The target is a competence protein from Vibrio, and the binder is a 64-residue minibinder.

Target sequence: MSEIHITRAVYQDTKETVSIDAVESGLQDNVVCACCGGKLIANKSQKKAWHFSHYFDEACVLAYETQLHLTAKEYFARVGKIPMPLEAGWVSPDVCAELKISAVQTEVYMDGRRSDLVIEVGSEQYWIEIANKHKCDASKVWDCRTHDKNVIEIDVSDCGHLDQFNSLQHCLVRIQ

Starting binder sequence: MVEVELPVEDPLIALRFNRYVRAQPDIEVNSSRPKDGRLFLTVASKDGRLTAEDLERRFREFAQ

Co-folded model of the target and the binder:
Amino acid sequence: MSEIHITRAVYQDTKETVSIDAVESGLQDNVVCACCGGKLIANKSQKKAWHFSHYFDEACVLAYETQLHLTAKEYFARVGKIPMPLEAGWVSPDVCAELKISAVQTEVYMDGRRSDLVIEVGSEQYWIEIANKHKCDASKVWDCRTHDKNVIEIDVSDCGHLDQFNSLQHCLVRIQ
Amino acid sequence: MVEVELPVEDPLIALRFNRYVRAQPDIEVNSSRPKDGRLFLTVASKDGRLTAEDLERRFREFAQ
Repeated sequence: MSEIHITRAVYQDTKETVSIDAVESGLQDNVVCACCGGKLIANKSQKKAWHFSHYFDEACVLAYETQLHLTAKEYFARVGKIPMPLEAGWVSPDVCAELKISAVQTEVYMDGRRSDLVIEVGSEQYWIEIANKHKCDASKVWDCRTHDKNVIEIDVSDCGHLDQFNSLQHCLVRIQ
Repeated sequence: MVEVELPVEDPLIALRFNRYVRAQPDIEVNSSRPKDGRLFLTVASKDGRLTAEDLERRFREFAQ
């Protein structure tokens, strides 16, 4: 069981993202896990960073990756631009073309699948995959990635304490 | 190797020209790096006929 501090959930009926900061402490009624759709408890004590935990004691294997997608949506919506590699292989963002984002969206399934993160640049769509080798639980489900889609991969393994996607510093980027 | 420095201030145009060049049968792209309103390309000519002037001309035609 991972010790990931989840700070983002979704409203069950709209799938809109909700922050731990925006809910009351305790059992949530309409705020559920974005990955599995399970009931959540908001933990807002003074001893630990505020976070959601699952009410039922079942593993939610892809909660971390879903958390990364939700916070990456917030990041990309805020900064409005994305590093586009013009070369093959993993490169630093500072040698990429910095393209203006026209839209950023997440698709949340609430059935145990990792969410999708999609950005639009010009008239094209790109699926964003975020990899962190130090959070190994996600590696077993990685084989379902897109066959017909433009994919930008962001490796955050060297970005330090990453419970949330909040920066491209120390990241590597690859286009498939 | 052929090296050029193309005046491309719009990063989207740099992306599009990069894709155009990579699609050309006579060109192998070694590196493609945008910086400070320019696109730095290093390519290999597959048939040995491509010059920097030819690549710059192709860019001007592409950007019309």

Structures and outcomes alike were computed, with every binding call resting on interface scores from predicted structures, and none was measured.

## Mutant L15F/R33N

Mutations L15F and R33N were made together in the starting design, the first parent sequence, and predicted binding was essentially unchanged. Leu15, in the binder's first helix, had packed against target Met84 and Leu86. Phe15 kept both contacts and also reached target Leu99, Tyr126 and Ile175. In the second strand, Arg33 had formed a salt bridge with target Glu87, whereas Asn33 made only slight contact with it. The binder's Arg19 also lost its salt bridge with target Glu124 and its hydrogen bond to target Tyr126. The larger aromatic side chain probably gained about as much as the lost charged contacts cost. The parent sequence was kept.

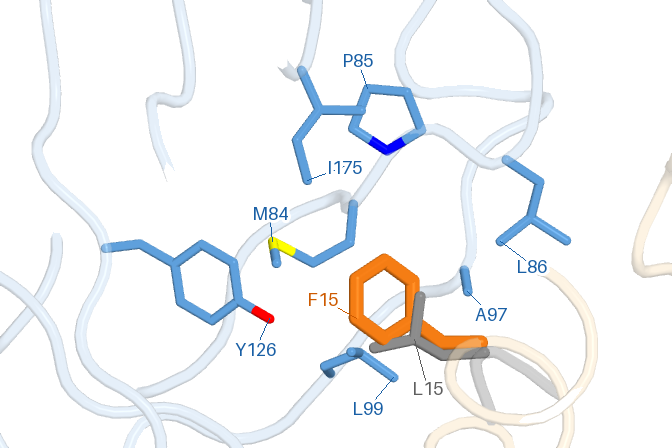
Close-up of L15F with target residues including Met84, Leu86, Leu99, Tyr126 and Ile175; the old side chain is gray, the new one orange and the target blue. The close-ups each come from a single predicted structure, whose polar contacts are dashed; the text follows the consensus of the predictions, so the two can differ.

## Mutant R22E/S32L/R33K

Mutations R22E, S32L and R33K were predicted to be strongly damaging in combination. In the parent sequence, the Arg22 side chain, on the first helix, hydrogen-bonded to the backbone of target Leu86. Ser32, on the second strand, packed against Leu86 and used its own backbone to hydrogen-bond to target Glu87, while Arg33 paired with the Glu87 charge. The mutant gave no reliable binding pose, so its new contacts are unknown. R22E may have contributed, since it reversed a charge close to the acidic Glu87, but the three mutations were not separated. The parent sequence did not change.

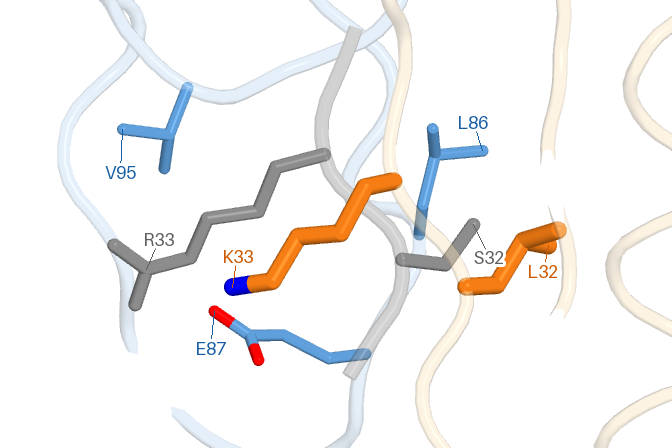
Close-up of S32L and R33K beside target Leu86, Glu87 and Val95.

## Mutant S31P/S32Y

Mutations S31P and S32Y, neighbors on the second strand, made predicted binding far weaker. Ser31 had touched target Glu87 only lightly. Ser32 had done more, packing on target Leu86 and hydrogen-bonding to Glu87 through its backbone. Tyr32 is much bulkier than serine and may have been hard to fit there, although S31P could equally be responsible. The model offered no dependable placement of the mutant, and the parent sequence stood.

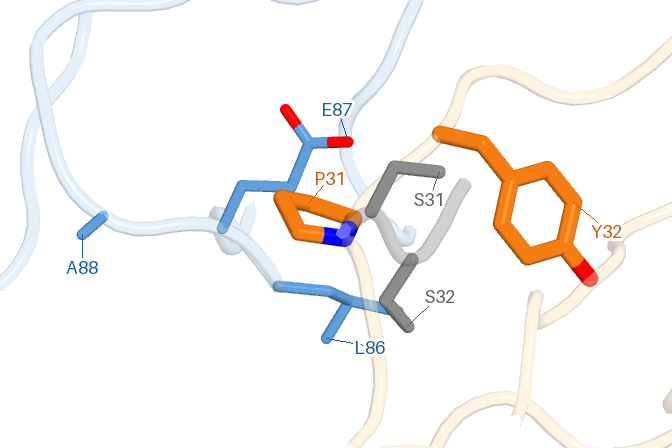
Close-up of S31P and S32Y, laid onto the parent pose, near target Leu86, Glu87 and Ala88.

## Mutant L12Q/L15A/R22M

Mutations L12Q, L15A and R22M, all on the first helix, were together predicted to diminish binding severely. Leu12 had grazed target Leu99 and Val121, Leu15 had packed on Met84 and Leu86, and Arg22 had hydrogen-bonded to the Leu86 backbone. The likely cost was a loss of nonpolar surface at positions 12 and 15 together with a loss of the polar group at 22. How much each mutation mattered cannot be told, as no trustworthy pose emerged. The parent sequence was retained.

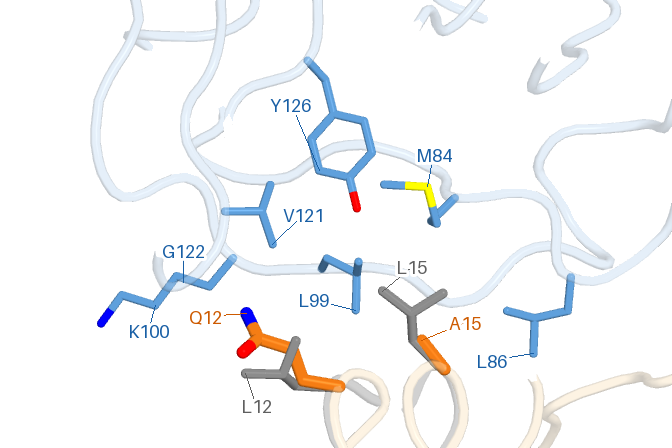
Close-up of L12Q and L15A, laid onto the parent pose, near target residues including Met84, Leu86, Leu99 and Val121.

## Mutant P11A/L12E/R19S

Mutations P11A, L12E and R19S were also tried on the first helix, and predicted binding was far weaker. Pro11 had packed on target Glu98, and Leu12 had lain lightly against Leu99 and Val121. Arg19 had made a salt bridge with target Glu124 and a hydrogen bond to Tyr126. Serine carries no charge and cannot replace that salt bridge, which may explain part of the loss. The mutant's interface could not be resolved with confidence, and the parent sequence carried on unaltered.

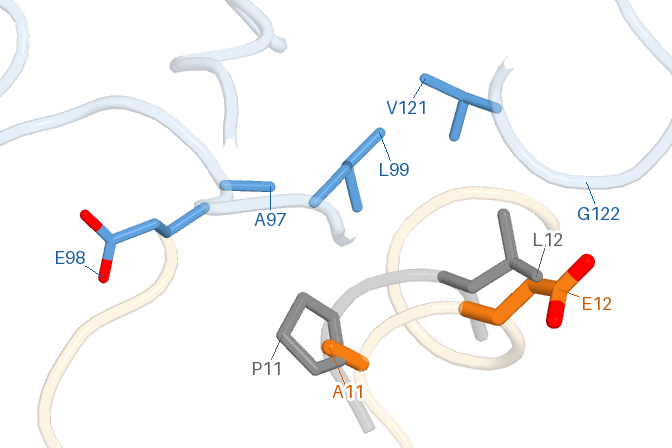
Close-up of P11A and L12E, laid onto the parent pose, near target residues including Glu98, Leu99 and Val121.

## Mutant R19M/P34V

Mutations R19M, on the first helix, and P34V, on the second strand, were predicted to be highly damaging as a pair. Arg19 had provided the salt bridge with target Glu124 and the hydrogen bond to Tyr126, while Pro34 had packed on target Leu86, Cys96 and Ala97. Methionine is long but uncharged, so the loss of the pairing with Glu124 is a plausible cause. The part played by P34V remains open, since the mutant had no firm predicted pose. The parent sequence was not replaced.

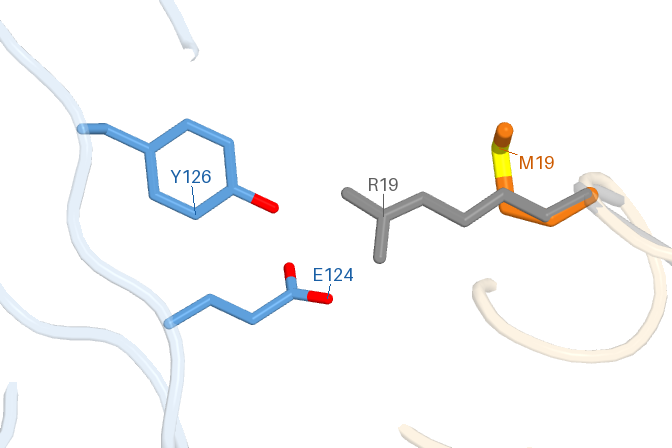
Close-up of R19M, laid onto the parent pose, near target Glu124 and Tyr126.

## Mutant P11F/R22Q

Mutations P11F and R22Q left predicted binding much weaker than that of the parent sequence. Pro11 had rested on target Glu98, and Arg22 had hydrogen-bonded to the backbone of target Leu86. Glutamine can still form hydrogen bonds but is shorter and uncharged, and phenylalanine is far larger than proline. Either change could have been at fault, and without a credible pose the contacts do not decide between them. The parent sequence remained in place.

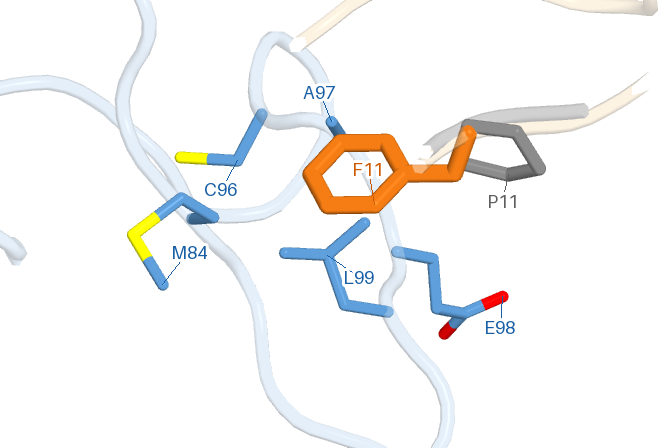
Close-up of P11F, laid onto the parent pose, near target residues including Ala97, Glu98 and Leu99.

## Mutant N18H/R22Y

Mutations N18H and R22Y were predicted to be severely damaging. Both residues sit on the first helix, and both side chains had hydrogen-bonded to the backbone of target Leu86. Asn18 had packed on Leu86 as well. The replacements are bulky rings, which may not fit where the asparagine and arginine had been. The two mutations changed neighboring contacts at once, and the mutant's own contacts were not reliably modelled. The parent sequence was carried forward.

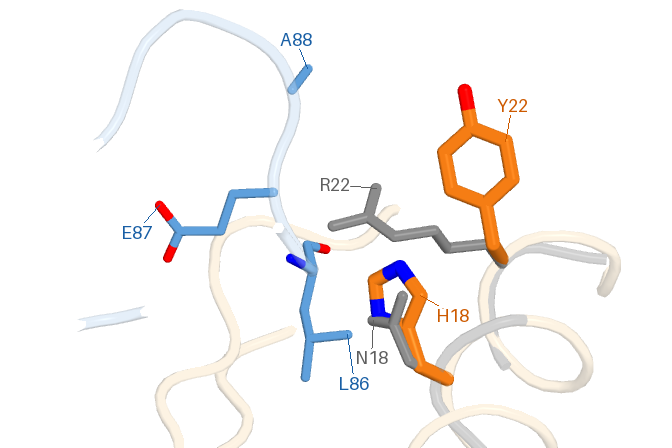
Close-up of N18H and R22Y, laid onto the parent pose, near target Leu86, Glu87 and Ala88.

## Mutant L12K/R19L

Mutations L12K and R19L moved a positive charge from one helix position to another, and predicted binding fell sharply. Leu12 had made light contact with nonpolar target residues Leu99 and Val121, and Arg19 had paired with target Glu124 and hydrogen-bonded to Tyr126. A charged lysine probably suits the first setting poorly, just as an uncharged leucine cannot pair with Glu124. No secure pose was obtained, and the parent sequence was unchanged.

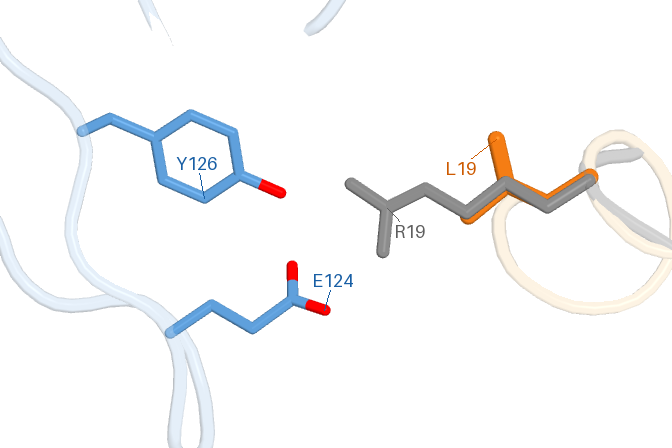
Close-up of R19L, laid onto the parent pose, near target Glu124 and Tyr126.

## Mutant A14S/R22Y/R33K

Mutations A14S, R22Y and R33K were predicted to weaken binding greatly. Ala14 had only brushed target Leu86. Arg22 had supplied a hydrogen bond to the Leu86 backbone, and Arg33 had packed on target Glu87 and Val95 while forming a salt bridge with Glu87. R33K preserved the positive charge and A14S was a small change, so R22Y is the likelier culprit, though this mutant does not prove it. Its binding mode was left uncertain, and the parent sequence held.

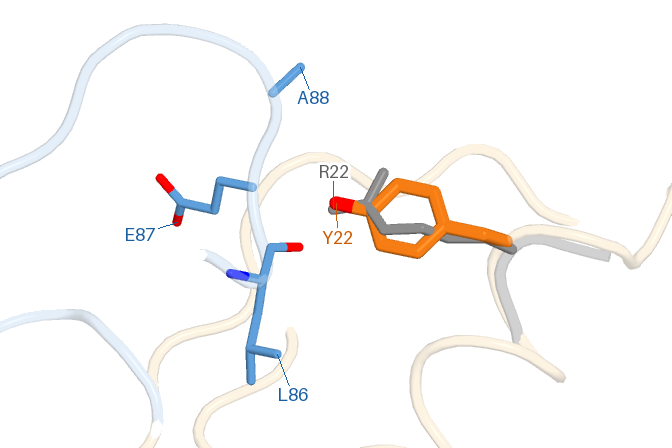
Close-up of R22Y, laid onto the parent pose, near target Leu86, Glu87 and Ala88.

## Mutant R19K/S32P

Mutations R19K and S32P were predicted to be strongly damaging together. Lysine at position 19 retained the positive charge that had faced target Glu124. Ser32 had packed on target Leu86 and hydrogen-bonded to Glu87 through its backbone. Proline lacks the backbone N–H of other residues, so S32P may have disturbed this strand, but R19K was not tested apart from it. With no well-supported pose to inspect, the question stayed open and the parent sequence stayed the same.

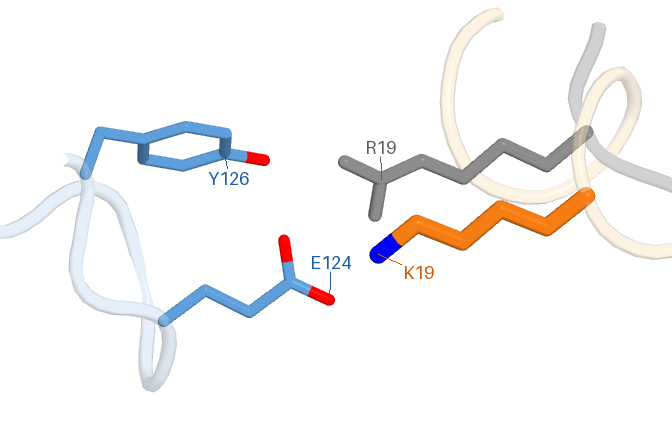
Close-up of R19K, laid onto the parent pose, near target Glu124 and Tyr126.

## Mutant N18R/R22I

Mutations N18R and R22I were predicted to diminish binding by a large margin. As before, the parent's Asn18 and Arg22 side chains had both hydrogen-bonded to the backbone of target Leu86. Isoleucine has no polar side-chain group with which to make such a bond, which probably hurt. Arg18 could in principle still form one, but it is much larger than asparagine. The pose was too uncertain to show what either residue did, and the parent sequence was kept.

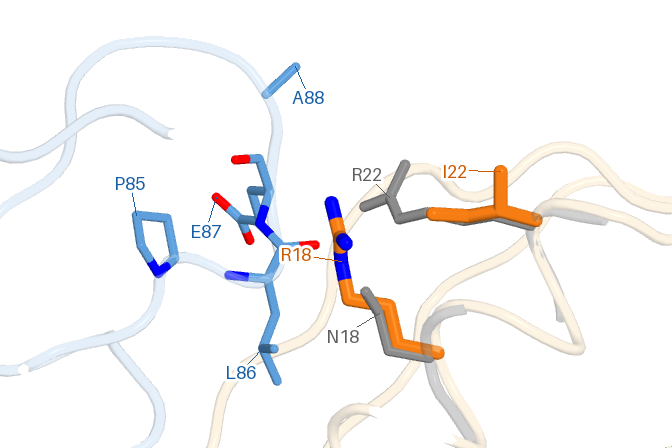
Close-up of N18R and R22I, laid onto the parent pose, near target Pro85, Leu86, Glu87 and Ala88.

## Mutant R19Y/S32I

Mutations R19Y and S32I were predicted to be very damaging. Arg19 had held target Glu124 by a salt bridge and Tyr126 by a hydrogen bond, and Ser32 had packed on target Leu86 with a backbone hydrogen bond to Glu87. Tyrosine can form hydrogen bonds but brings no positive charge for Glu124, a likely weakness. S32I added bulk on the strand, and its separate effect is unknown. The complex was not confidently placed, and the parent sequence went forward as it was.

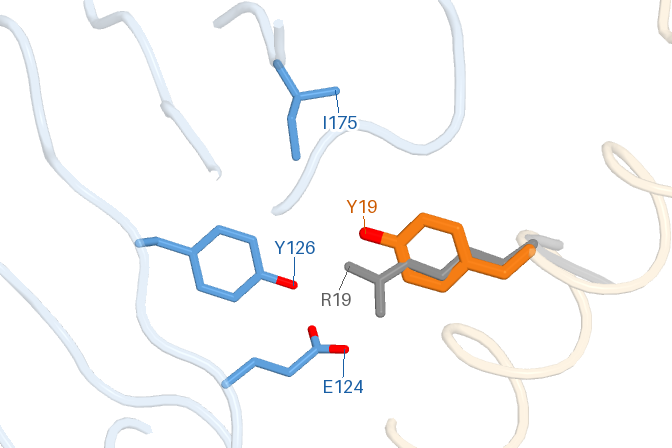
Close-up of R19Y, laid onto the parent pose, near target Glu124, Tyr126 and Ile175.

## Mutant L15W/S32A

Mutations L15W and S32A were predicted to be advantageous together, and this mutant became the new parent sequence. Trp15 kept the packing on target Met84 and Leu86 and extended it to Leu99 and Tyr126. Ala32 preserved both the packing on Leu86 and the backbone hydrogen bond to Glu87, neither of which needed the serine hydroxyl. The binder's Leu12 also came to pack on Leu99. The broad aromatic surface of tryptophan probably accounts for much of the gain, though the two mutations were not tested singly.

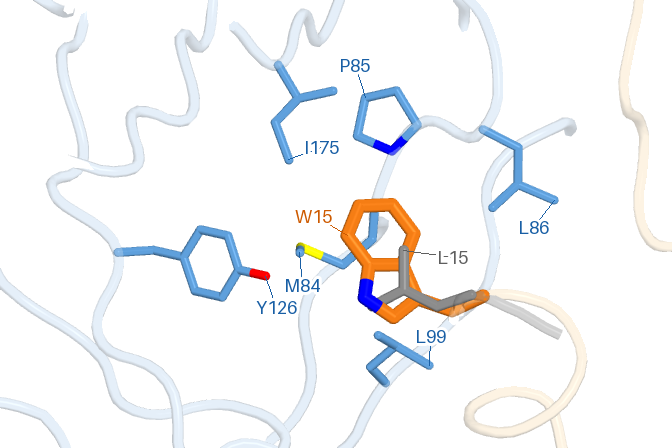
Close-up of L15W near target residues including Met84, Leu86, Leu99 and Tyr126.

## Mutant W15L/R22Y/R33P

Mutations W15L, R22Y and R33P were made in the new parent sequence, and predicted binding was far weaker. W15L restored the original leucine, giving up the wider packing of Trp15. Arg22 touched target Leu86, Glu87 and Ala88 only lightly in this parent, whereas Arg33 packed on Glu87 and Val95 and formed a salt bridge with Glu87. Proline could not maintain that charge pairing, a probable part of the loss. The three effects cannot be divided, as no convincing pose was found. The parent sequence with Trp15 and Ala32 was retained.

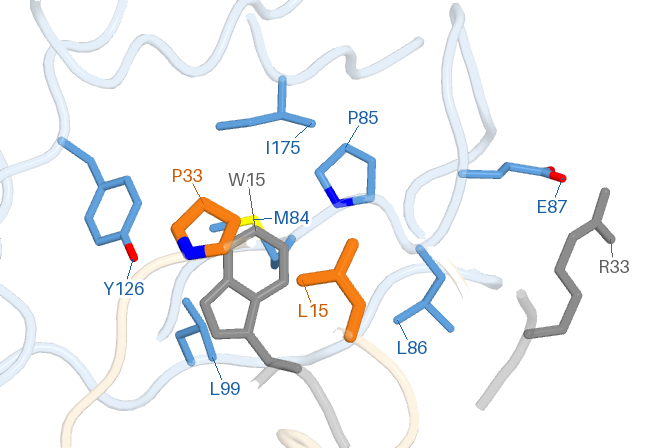
Close-up of W15L and R33P near target residues including Met84, Leu86, Glu87, Leu99 and Tyr126.

## Mutant S31N/P34Y

Mutations S31N and P34Y, both on the second strand, were predicted to boost binding, and the mutant became the parent sequence. Asn31 formed a hydrogen bond to target Glu87, which Ser31 had barely touched. Tyr34 kept contact with target Cys96 and Ala97 and gained a backbone-to-backbone hydrogen bond with Val95, while losing the packing on Leu86. Arg33 lost its packing on Glu87 and its salt bridge there. The new hydrogen bonds presumably outweighed that loss, but the share due to each mutation is unresolved.

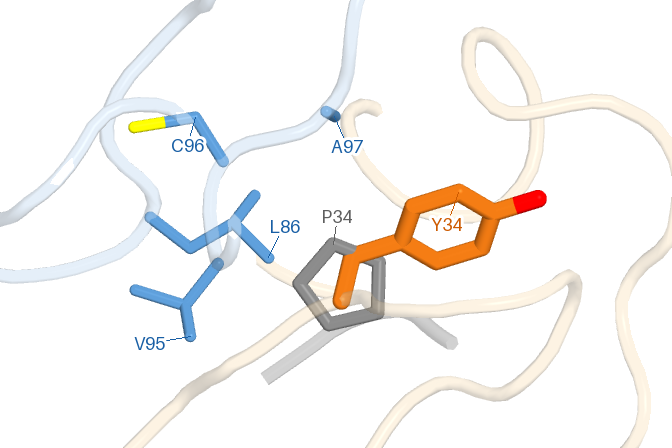
Close-up of P34Y near target Leu86, Val95, Cys96 and Ala97.

## Mutant W15M/R22D/N31V

Mutations W15M, R22D and N31V were predicted to be severely damaging. Trp15 had packed on target Met84, Leu86, Leu99 and Tyr126. Arg22 had hydrogen-bonded to the Leu86 backbone and packed on Glu87, and Asn31 had hydrogen-bonded to Glu87. R22D placed a negative charge near the acidic Glu87, a likely source of repulsion, while valine removed the polar side chain at position 31. Their individual costs are unknown because the predicted pose was unreliable. The parent sequence was left intact.

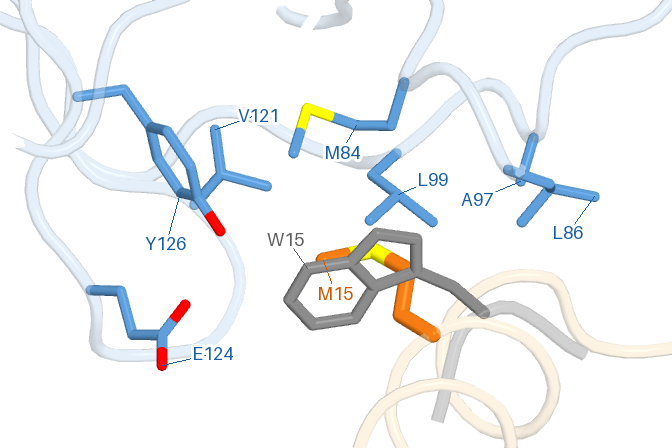
Close-up of W15M, laid onto the parent pose, near target residues including Met84, Leu86, Leu99 and Tyr126.

## Mutant N31S/R33K/L39M

Mutations N31S, R33K and L39M made predicted binding stronger, and the mutant replaced the parent sequence. Ser31 retained the hydrogen bond to target Glu87. Lys33 packed on Glu87 and Val95 and formed a salt bridge with Glu87, whereas Arg33 in this parent had packed only on Val95. Met39, on the third strand, touched Leu86 as lightly as Leu39 had. Trp15 additionally packed on target Ile175. The regained charge pairing is the clearest candidate for the improvement, although the mutations were made together.

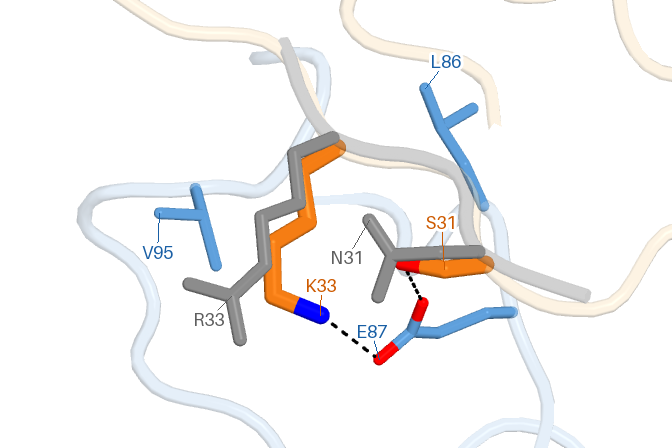
Close-up of N31S and R33K near target Leu86, Glu87 and Val95.

## Final design

This last parent sequence was the best overall. It differs from the starting design by L15W, S32A, R33K, P34Y and L39M, and its predicted binding is far stronger.

Final binder sequence: MVEVELPVEDPLIAWRFNRYVRAQPDIEVNSAKYKDGRMFLTVASKDGRLTAEDLERRFREFAQ

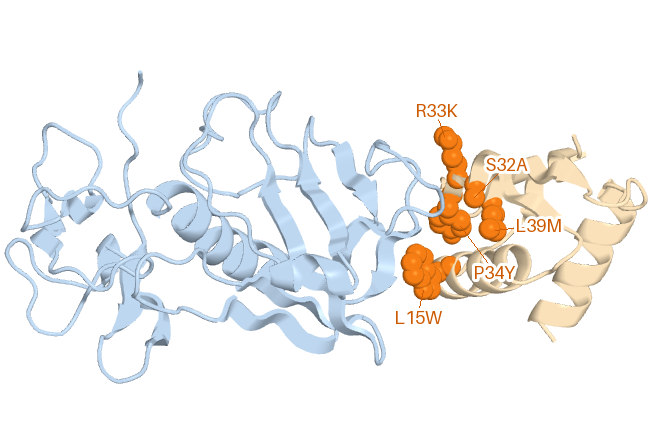
The whole final complex, with the target pale blue, the binder pale orange and the side chains that differ from the start shown as orange spheres.

## What this target wants from a binder

The predictions favor a large aromatic residue at position 15, facing the nonpolar patch of target Met84, Leu86 and Leu99. Tryptophan appeared in every improved design, and phenylalanine was tolerated alongside the loss of Arg33. Alanine, methionine and a return to leucine appeared only in much weaker mutants, always with other mutations.

On the same helix, the predictions favor keeping Arg19 for target Glu124, and Asn18 and Arg22 for the backbone of Leu86. Every replacement tried at these positions fell in a far weaker mutant, including the charge-conserving R19K, but none was tested alone. The same caution applies to Pro11 and Leu12, where keeping proline and a nonpolar leucine is the safer choice.

On the second strand, a small polar residue at position 31 can hydrogen-bond to target Glu87, and both serine and asparagine did so. Position 32 favors a small residue: alanine was compatible with improvement, while leucine, isoleucine, tyrosine and proline occurred only in failed combinations. Position 33 favors a positive charge opposite Glu87. Lysine served well in the final design, so its presence in two much weaker mutants probably reflects their other mutations. Tyrosine at position 34 is favored for its contacts with Val95, Cys96 and Ala97.

The changes to avoid are negative charge near Glu87, loss of the positive charge facing Glu124, and bulk or proline at position 32. These remain expectations from combined mutations, and single mutations would be the way to test them.